The target is a heme-binding protein from Alteromonadales.

Target sequence: MQLAKAKQLVSKAQQAATRDGFNISVAVVDTAGLLVFFSRMDNTALGTIDVAIKKARTAALFHADSKDLGEMARAGSELYTLELTNDGMISFGGGLVIRDKEGQVIGGLGVAGATLHADEKLAQEALYG

Starting nanobody, numbered sequentially along its chain: QVQLQESGGGLVQAGGSLRLSCAASGTGFRPNRMGWYRQAPGKEREFVATISLSGSTYYADSVKGRFTISRDNAKNTVYLQMNSLKPEDTAVYYCAVDAMSIERGGVSDQYWGQGTQVTVSS

Predicted starting complex, target first:
């Protein structure tokens, strides 16, 4: 994960959030789940800082979008304790796997602070839009 | 293991259409994100289109408006409808499928098809 790409992704997410009337925290991590770049818009709830970072980290470490882990991590599911691992994970929308142009995993993107659905939509638009 | 079966490639005149298919089969896995990449001779592989498990779609700028990605979750199959084809679309097209495994603790692996040739003649 290159810093320039991380900054571009964060800028795209924040531009989309501003257009849609949201204030967000956005994080980009590398393949080891280590923070490369983070930005929080003004008037964003402070709890979203850790949520955005953990969404990004979850996607990078599991090679899976955080939303796609949700069904397995619910109470009563076979992996319901998954969120307790890796110093805490997020199994709901807003975390995406970042791949290079050849499809190789290079990191994770996390968006938090809008709504559950909007966080996912903003992340998808930043990465693919 | 997940196995991918690609079909639908071939030779077509400029302005024509093709539909690619990629069916994922196996046990103990759930296909999540599915997508298409392409590689022309002497060039690097490039992203074409992706579709999330919930059906959200995204496209490379070079194909936006001409290509449509879709999926059938009951058949674990992803499709690429390619319209208004141009000679510069000539490439080997690869499907890529992210498959999650409960037995591997929720870890996803990415699987790639063998590729199908698309040739657009002028």
């Amino acid at each position: 994960m290159q810093l320039a790409k991380a900054k571009q992704l964060v800028s795209k997410a924040q531009q989309a959030a501003t257009r849609d009337g949201f204030n967000i925290s956005v994080a980009v991590v590398d393949t080891a789940g280590l923070l490369v770049f983070f930005s929080r818009m003004d008037n964003t709830a402070l709890g979203t800082i850790d949520v955005a970072i953990k969404k990004a980290r979850t996607a990078a470490l599991f090679h899976a979008d955080s939303k796609d882990l949700g069904e397995m991590a619910r109470a009563g599911s076979e992996l319901y304790t998954l969120e307790l691992t890796n110093d805490g994970m997020i199994s709901f929308g807003g975390g995406l796997v970042i791949r290079d142009k050849e499809g190789q995993v290079i990191g994770g993107l996390g968006v938090a602070g809008a709504t559950l659905h909007a966080d996912e939509k903003l992340a998808q638009e930043a990465l693919y839009g | 293991q997940v196995q991918l079966q690609e079909s639908g490639g071939g030779l077509v005149q400029a302005g024509g259409s093709l539909r690619l298919s990629c069916a994922a089969s196996g046990t103990g896995f759930r296909p999540n994100r599915m997508g298409w990449y392409r590689q022309a001779p002497g060039k690097e592989r490039e992203f074409v289109a992706t579709i999330s498990l919930s059906g959200s779609t995204y496209y490379a700028d070079s194909v936006k408006g001409r290509f449509t990605i879709s999926r059938d979750n009951a058949k674990n199959t992803v499709y690429l409808q390619m319209n208004s084809l141009k000679p510069e679309d000539t490439a080997v097209y690869y499907c890529a499928v992210d498959a999650m495994s409960i037995e591997r603790g929720g870890v996803s692996d990415q699987y790639w098809g063998q590729g199908t040739q698309v040739t657009v003649s002028s």

Every structure and binding verdict here comes from computation rather than experiment.

## Variant 1: position 105

Engineered into the starting design, p.Gly105Tyr greatly tightens predicted binding. This CDR3 position only grazes the target's Phe62, Leu79 and Leu82, whether it holds glycine or tyrosine, although the binder's Ser108 now reaches the target's Ala64. The contacts hardly explain so large a gain. Perhaps the ring shelters this hydrophobic patch or steadies the loop. We carry the edit forward.

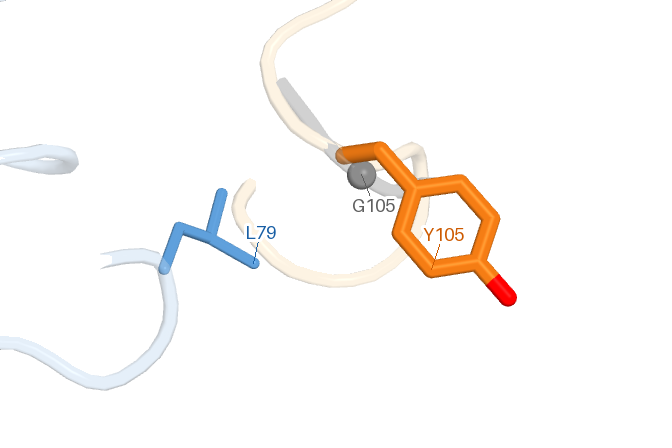
Close-up of p.Gly105Tyr and the target's Leu79, with the old residue in gray, the new one in orange and the target's in blue. In every panel, a dashed line is a polar contact in that particular model; a bond that most other predictions lack is treated as absent in the text.

## Variant 2: positions 50 and 108

Here the edits are p.Thr50Asn and p.Ser108Leu, and the computed verdict is strongly destabilizing for binding. In the best design so far, Thr50 in CDR2 rests against the target's Tyr128. Ser108 in CDR3 makes a backbone-to-backbone hydrogen bond with the target's Phe62 and touches its His63 and Ala64. The variant has no reliable pose, so we cannot read new contacts or assign blame to either edit. We drop both.

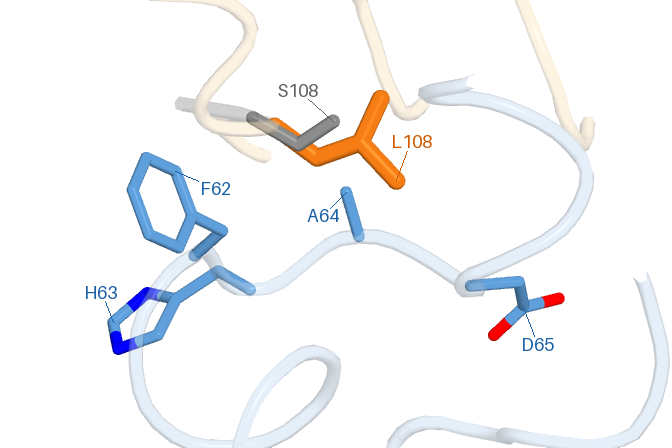
Close-up of p.Ser108Leu with the target's Phe62, His63, Ala64 and Asp65.

## Variant 3: position 58

Once p.Tyr58Arg is made, the modelled interaction is undermined. Tyr58 in CDR2 lies against Gln124 and Tyr128 on a target helix, and arginine keeps only the Tyr128 contact. In the binder's framework, Phe47 also loses that tyrosine, and Glu44 loses its salt bridge to the target's Lys101. A flat ring probably supports this aromatic cluster better than a flexible, charged chain does. Tyr58 stays.

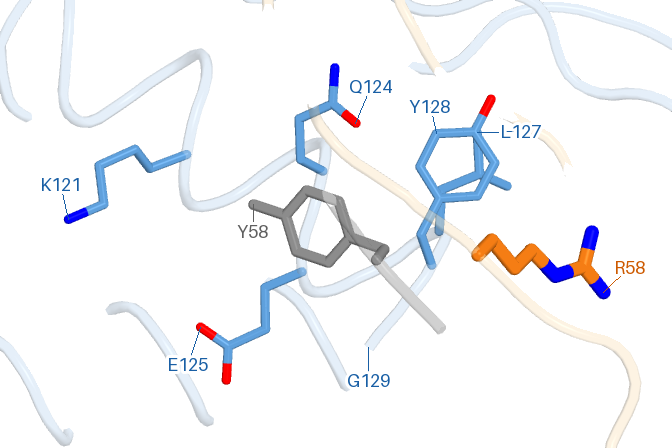
Close-up of p.Tyr58Arg with target residues including Gln124 and Tyr128.

## Variant 4: positions 33 and 53

Introduced together, p.Arg33Asp and p.Leu53Asp are predicted to loosen binding severely. Arg33 in CDR1 normally forms a salt bridge with the target's Asp65, and both packs and hydrogen-bonds with its Tyr128. Leu53 in CDR2 touches the target's Asp68. Each edit therefore puts a negative charge where an aspartate awaits it. Repulsion is a reasonable guess, but no trustworthy pose emerges, and the edits are not tested apart. Neither is kept.

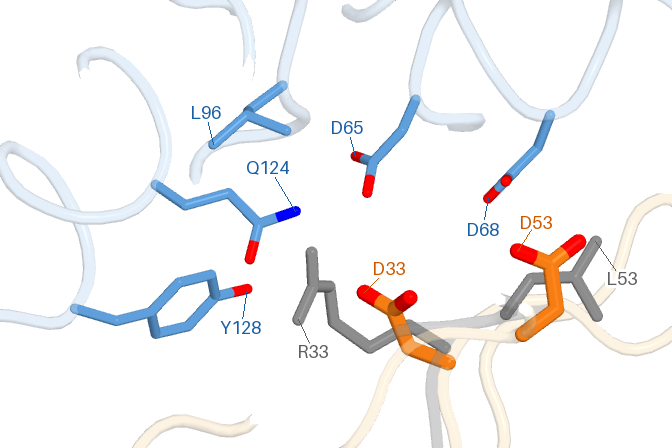
Close-up of p.Arg33Asp and p.Leu53Asp, laid onto the earlier design's pose, with target residues including Asp65, Asp68 and Tyr128.

## Variant 5: positions 100 and 108

For p.Met100Phe with p.Ser108Pro, both in CDR3, the prediction is heavily destabilizing. Met100 fits against the target's Asp68, Leu69 and Met72, while the stiffer phenylalanine misses Leu69. Proline touches the target's Phe62 and His63, but the backbone hydrogen bond is gone, plausibly because proline has no amide hydrogen and restricts the loop's shape. The binder's Arg30 also loses its bond to the target's Asp68 backbone. Either edit could be responsible, and we discard the pair.

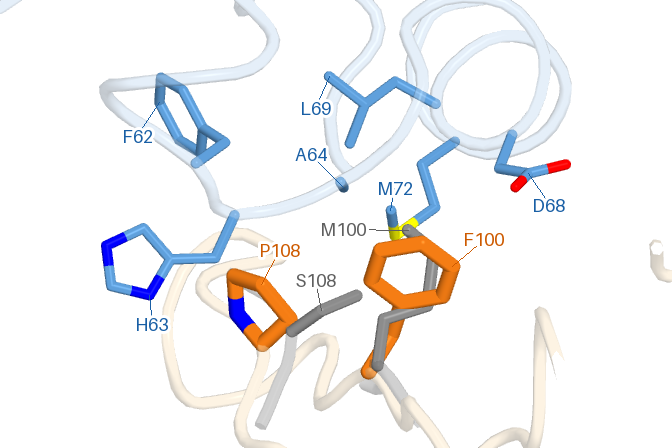
Close-up of p.Met100Phe and p.Ser108Pro with the target's Phe62, His63, Ala64, Asp68, Leu69 and Met72.

## Variant 6: positions 53 and 106

With p.Leu53Arg and p.Gly106Met in place, the computed interaction is much weaker. Yet the new contacts look attractive. Position 53 trades packing on the target's Asp68 for a salt bridge with its Glu71. Position 106 in CDR3, barely in contact as glycine, now presses on the target's Leu69, Met72 and Leu79. However, the binder's Met100 loses Met72, so the new methionine may be crowding out a neighbour. We cannot separate the two effects, and we keep neither edit.

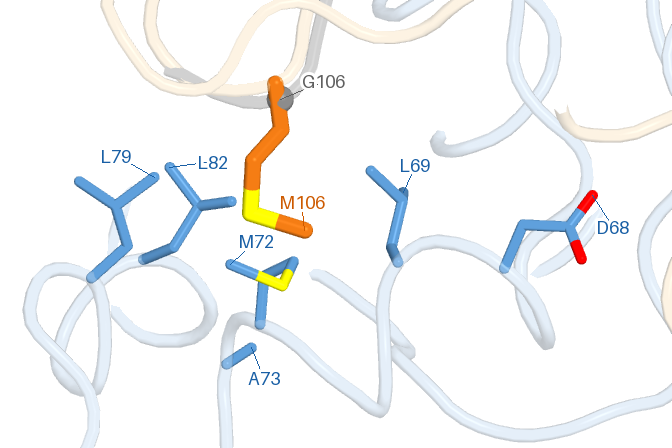
Close-up of p.Gly106Met with target residues including Leu69, Met72 and Leu79.

## Variant 7: positions 52 and 110

Built into the best design so far, p.Ser52Thr and p.Gln110Arg tighten predicted binding. Position 52 in CDR2 just brushes the target's Gln124, before and after. Position 110 in CDR3 still packs against Arg99 on a target strand, now bringing positive charge close to positive charge. Arginines can stack when an acid is nearby, and the binder's Asp98 might serve that role. Still, the contacts reveal no clear source for the gain, and neither edit can claim it alone. Both go forward.

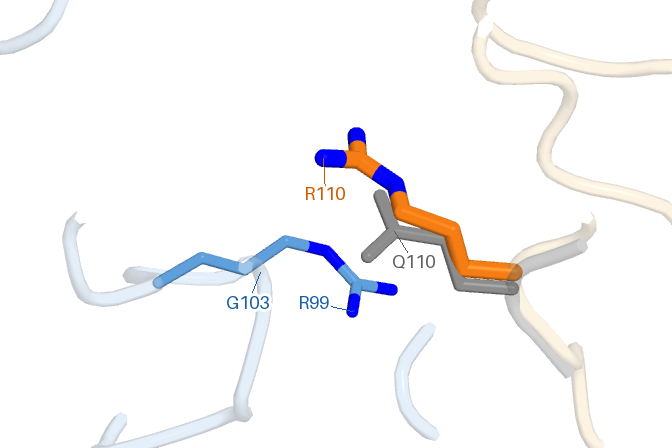
Close-up of p.Gln110Arg with the target's Arg99 and Gly103.

## Variant 8: position 54

The edit is p.Ser54Arg, and the modelled verdict is roughly neutral for binding. Ser54 in CDR2 has only a glancing contact with the target's Lys67. Arginine packs against that lysine but also brings a like charge, so benefit and penalty may cancel. The binder's Arg33 picks up a hydrogen bond to the target's Tyr128, with no clear net gain. We stay with serine.

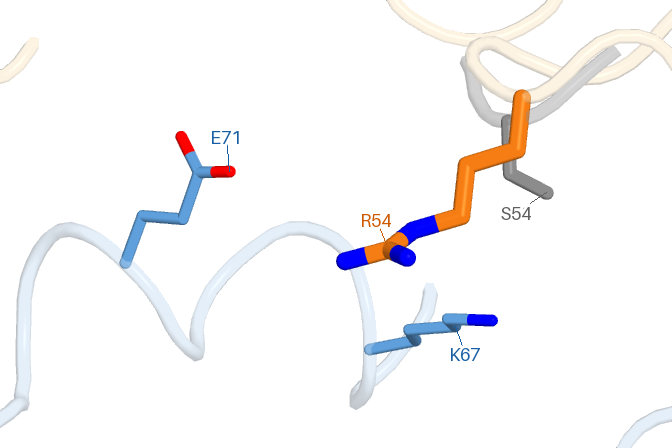
Close-up of p.Ser54Arg with the target's Lys67 and Glu71.

## Variant 9: positions 30 and 50

Once p.Arg30Trp and p.Thr50Ile are made, the predicted interaction is badly undermined. Arg30 in CDR1 forms a salt bridge with the target's Glu71 and a hydrogen bond to its Asp68 backbone, whereas tryptophan merely leans on Glu71. Isoleucine at 50 has no lasting target contact, where threonine met Tyr128. The binder's Arg33 also loses its bond to the target's Gln124. Giving up charge pairing probably hurts, although Thr50 has now been replaced in two poorly performing pairs. Both edits are dropped.

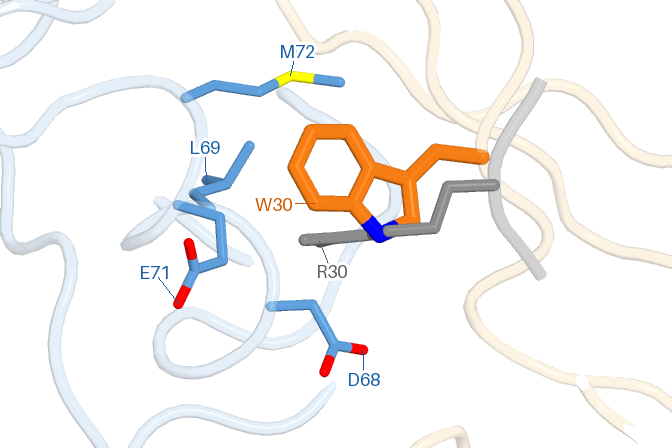
Close-up of p.Arg30Trp with the target's Asp68, Leu69, Glu71 and Met72.

## Variant 10: position 107

Added to the best design so far, p.Val107Leu is expected to tighten binding. Both valine and leucine at this CDR3 position sit against the target's Phe62, and no new partner appears. Leucine reaches one carbon farther, so it may simply cover the aromatic ring more snugly. This edit is carried forward.

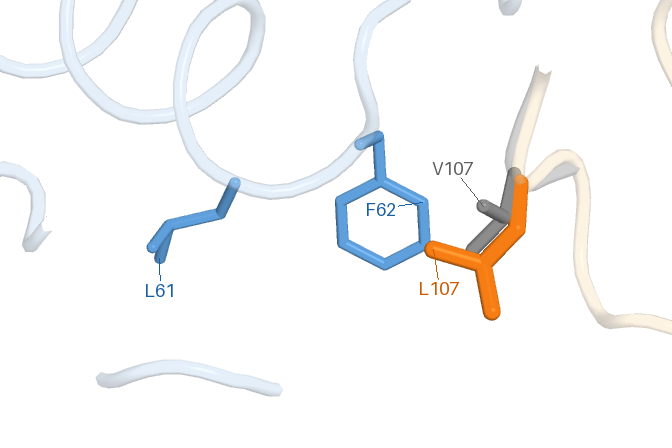
Close-up of p.Val107Leu with the target's Leu61 and Phe62.

## Variant 11: position 110

For p.Arg110Tyr, the computed verdict is destabilizing. Tyrosine keeps the packing on the target's Arg99, adds its Gly103 and removes the like-charge pairing, which all sounds helpful. But the binder's Asp98 now lies close to the target's Asp68, another pair of like charges. Arg110 may have been helping to position or offset that binder aspartate. We retain the arginine.

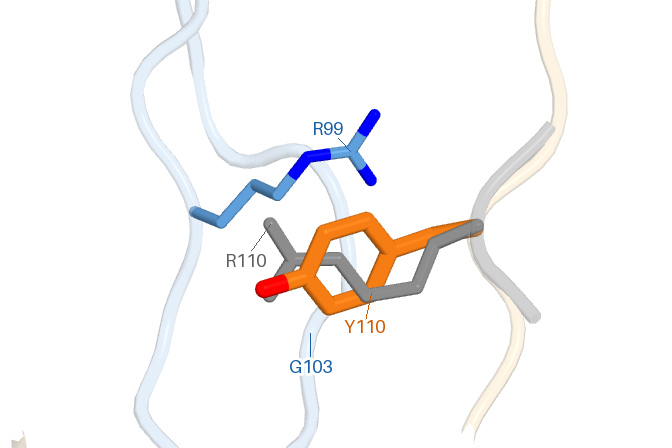
Close-up of p.Arg110Tyr with the target's Arg99 and Gly103.

## Variant 12: position 106

After p.Gly106Asp, the modelled interaction is sharply weakened. Gly106 skims a largely nonpolar target surface made of Phe62, Ala64, Leu69, Met72 and Leu79. Aspartate finds no stable contact there. Some neighbouring contacts are gained, but the binder's Arg30 and Met100 lose their hold on the target's Asp68, and its Ile102 loses the target's Leu79. Burying a charge is costly, and the earlier methionine variant suggests that space may be short too. Glycine stays.

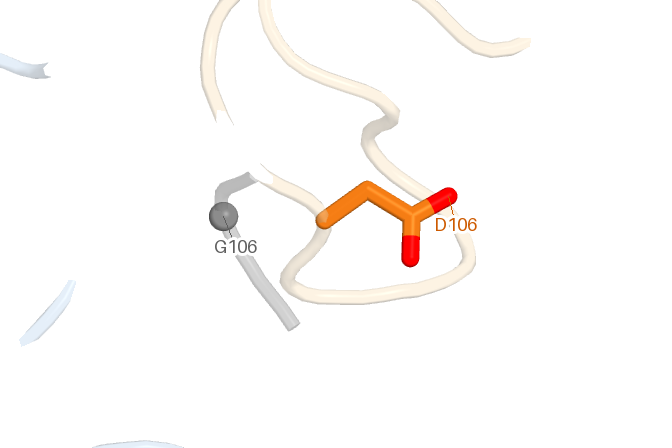
Close-up of p.Gly106Asp, with the old binder laid onto the new pose and no target residue near enough to be drawn.

## Variant 13: position 98

Engineered into the best design so far, p.Asp98Tyr greatly loosens predicted binding. Asp98 in CDR3 forms a salt bridge with the target's Arg99, and tyrosine can only pack against it. The binder's Arg110 loses that same arginine and bonds to the target's Glu102 backbone instead, while the binder's Arg30 and Met100 also shed contacts. The aspartate appears to hold this charged corner together, so we keep it.

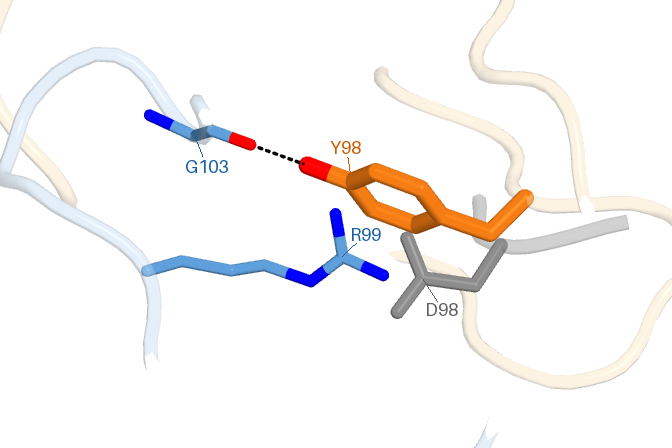
Close-up of p.Asp98Tyr with the target's Arg99 and Gly103.

## Variant 14: position 110

Next is p.Arg110Leu, and the prediction is destabilizing for binding. Like tyrosine, leucine touches the target's Arg99 and Gly103, and again the binder's Asp98 ends up near the target's Asp68. Two quite different uncharged side chains give the same pattern, which supports the inference that a positive charge is useful here. Arg110 remains.

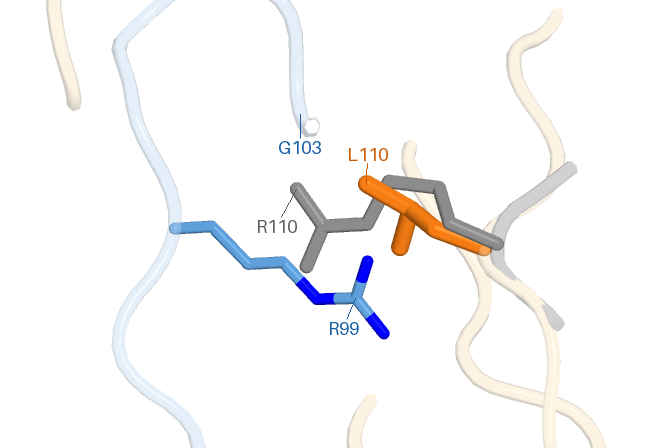
Close-up of p.Arg110Leu with the target's Arg99 and Gly103.

## Variant 15: position 102

Once p.Ile102Phe is made, the predicted interaction is about as strong as in the best design so far. Ile102 in CDR3 contacts the target's Met72 and Leu79. Phenylalanine keeps only Met72, and the binder's Met100 slips off the target's Leu69. A broader ring against methionine may make up for those losses, but it brings no advantage, and we keep isoleucine.

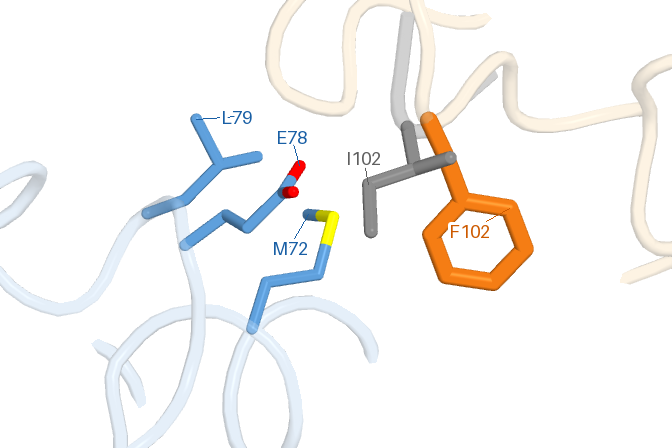
Close-up of p.Ile102Phe with the target's Met72, Glu78 and Leu79.

## Variant 16: positions 102 and 105

Together, p.Ile102Leu and p.Tyr105Thr loosen modelled binding by a wide margin. Leucine fails to settle on the target's Met72 and Leu79, so shape may matter as well as hydrophobicity at 102. Threonine, like tyrosine, scarcely meets the target's Phe62, Leu79 and Leu82. Removing the ring may undo the gain from the first variant, but this pair cannot establish that. Neither edit is kept.

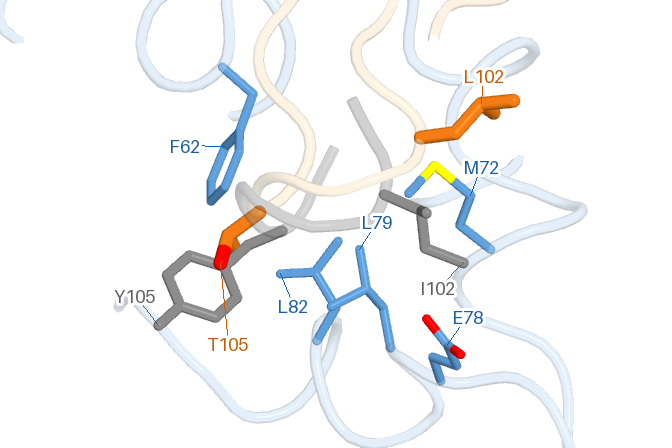
Close-up of p.Ile102Leu and p.Tyr105Thr with the target's Phe62, Met72, Glu78, Leu79 and Leu82.

## What the target wants

The best design overall is variant 10, which carries p.Ser52Thr, p.Gly105Tyr, p.Val107Leu and p.Gln110Arg. It is predicted to bind far better than the starting design, with a confidently modelled interface.

Final sequence: QVQLQESGGGLVQAGGSLRLSCAASGTGFRPNRMGWYRQAPGKEREFVATITLSGSTYYADSVKGRFTISRDNAKNTVYLQMNSLKPEDTAVYYCAVDAMSIERYGLSDRYWGQGTQVTVSS

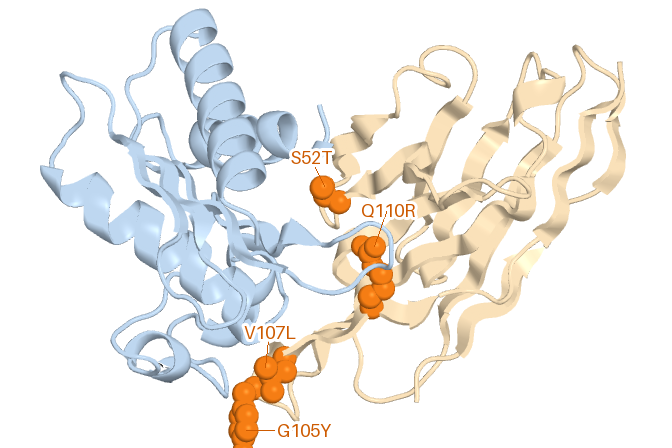
The whole final complex, with the target in pale blue, the binder in pale orange and the side chains that differ from the start as orange spheres.

The predictions favor a CDR3 that covers the target's nonpolar patch of Phe62, Leu69, Met72 and Leu79. On the binder, that means methionine at 100, isoleucine or phenylalanine at 102, tyrosine at 105 and leucine at 107. Gly106 is best left small, and Ser108 supplies a backbone hydrogen bond to the target's Phe62.

Around that patch, the models favor matched charges. The binder's Arg30 and Arg33 meet the target's Glu71 and Asp65, and the binder's Glu44 and Asp98 meet the target's Lys101 and Arg99. Beside that last pair, arginine at binder position 110 does better than tyrosine or leucine. The target's Tyr128 is cradled by the binder's Arg33, Phe47, Thr50 and Tyr58, with the ring at 58 preferred over arginine.

The predictions argue against an acid at binder position 106 and against trading the Asp98 salt bridge for bulk. From paired edits, and so less certainly, they also discourage acids facing the target's aspartates and replacements of the binder's Arg30, Thr50 or Ser108. Above all, they favor edits that leave the neighbouring contacts intact, since a new contact alone is no assurance of better predicted binding.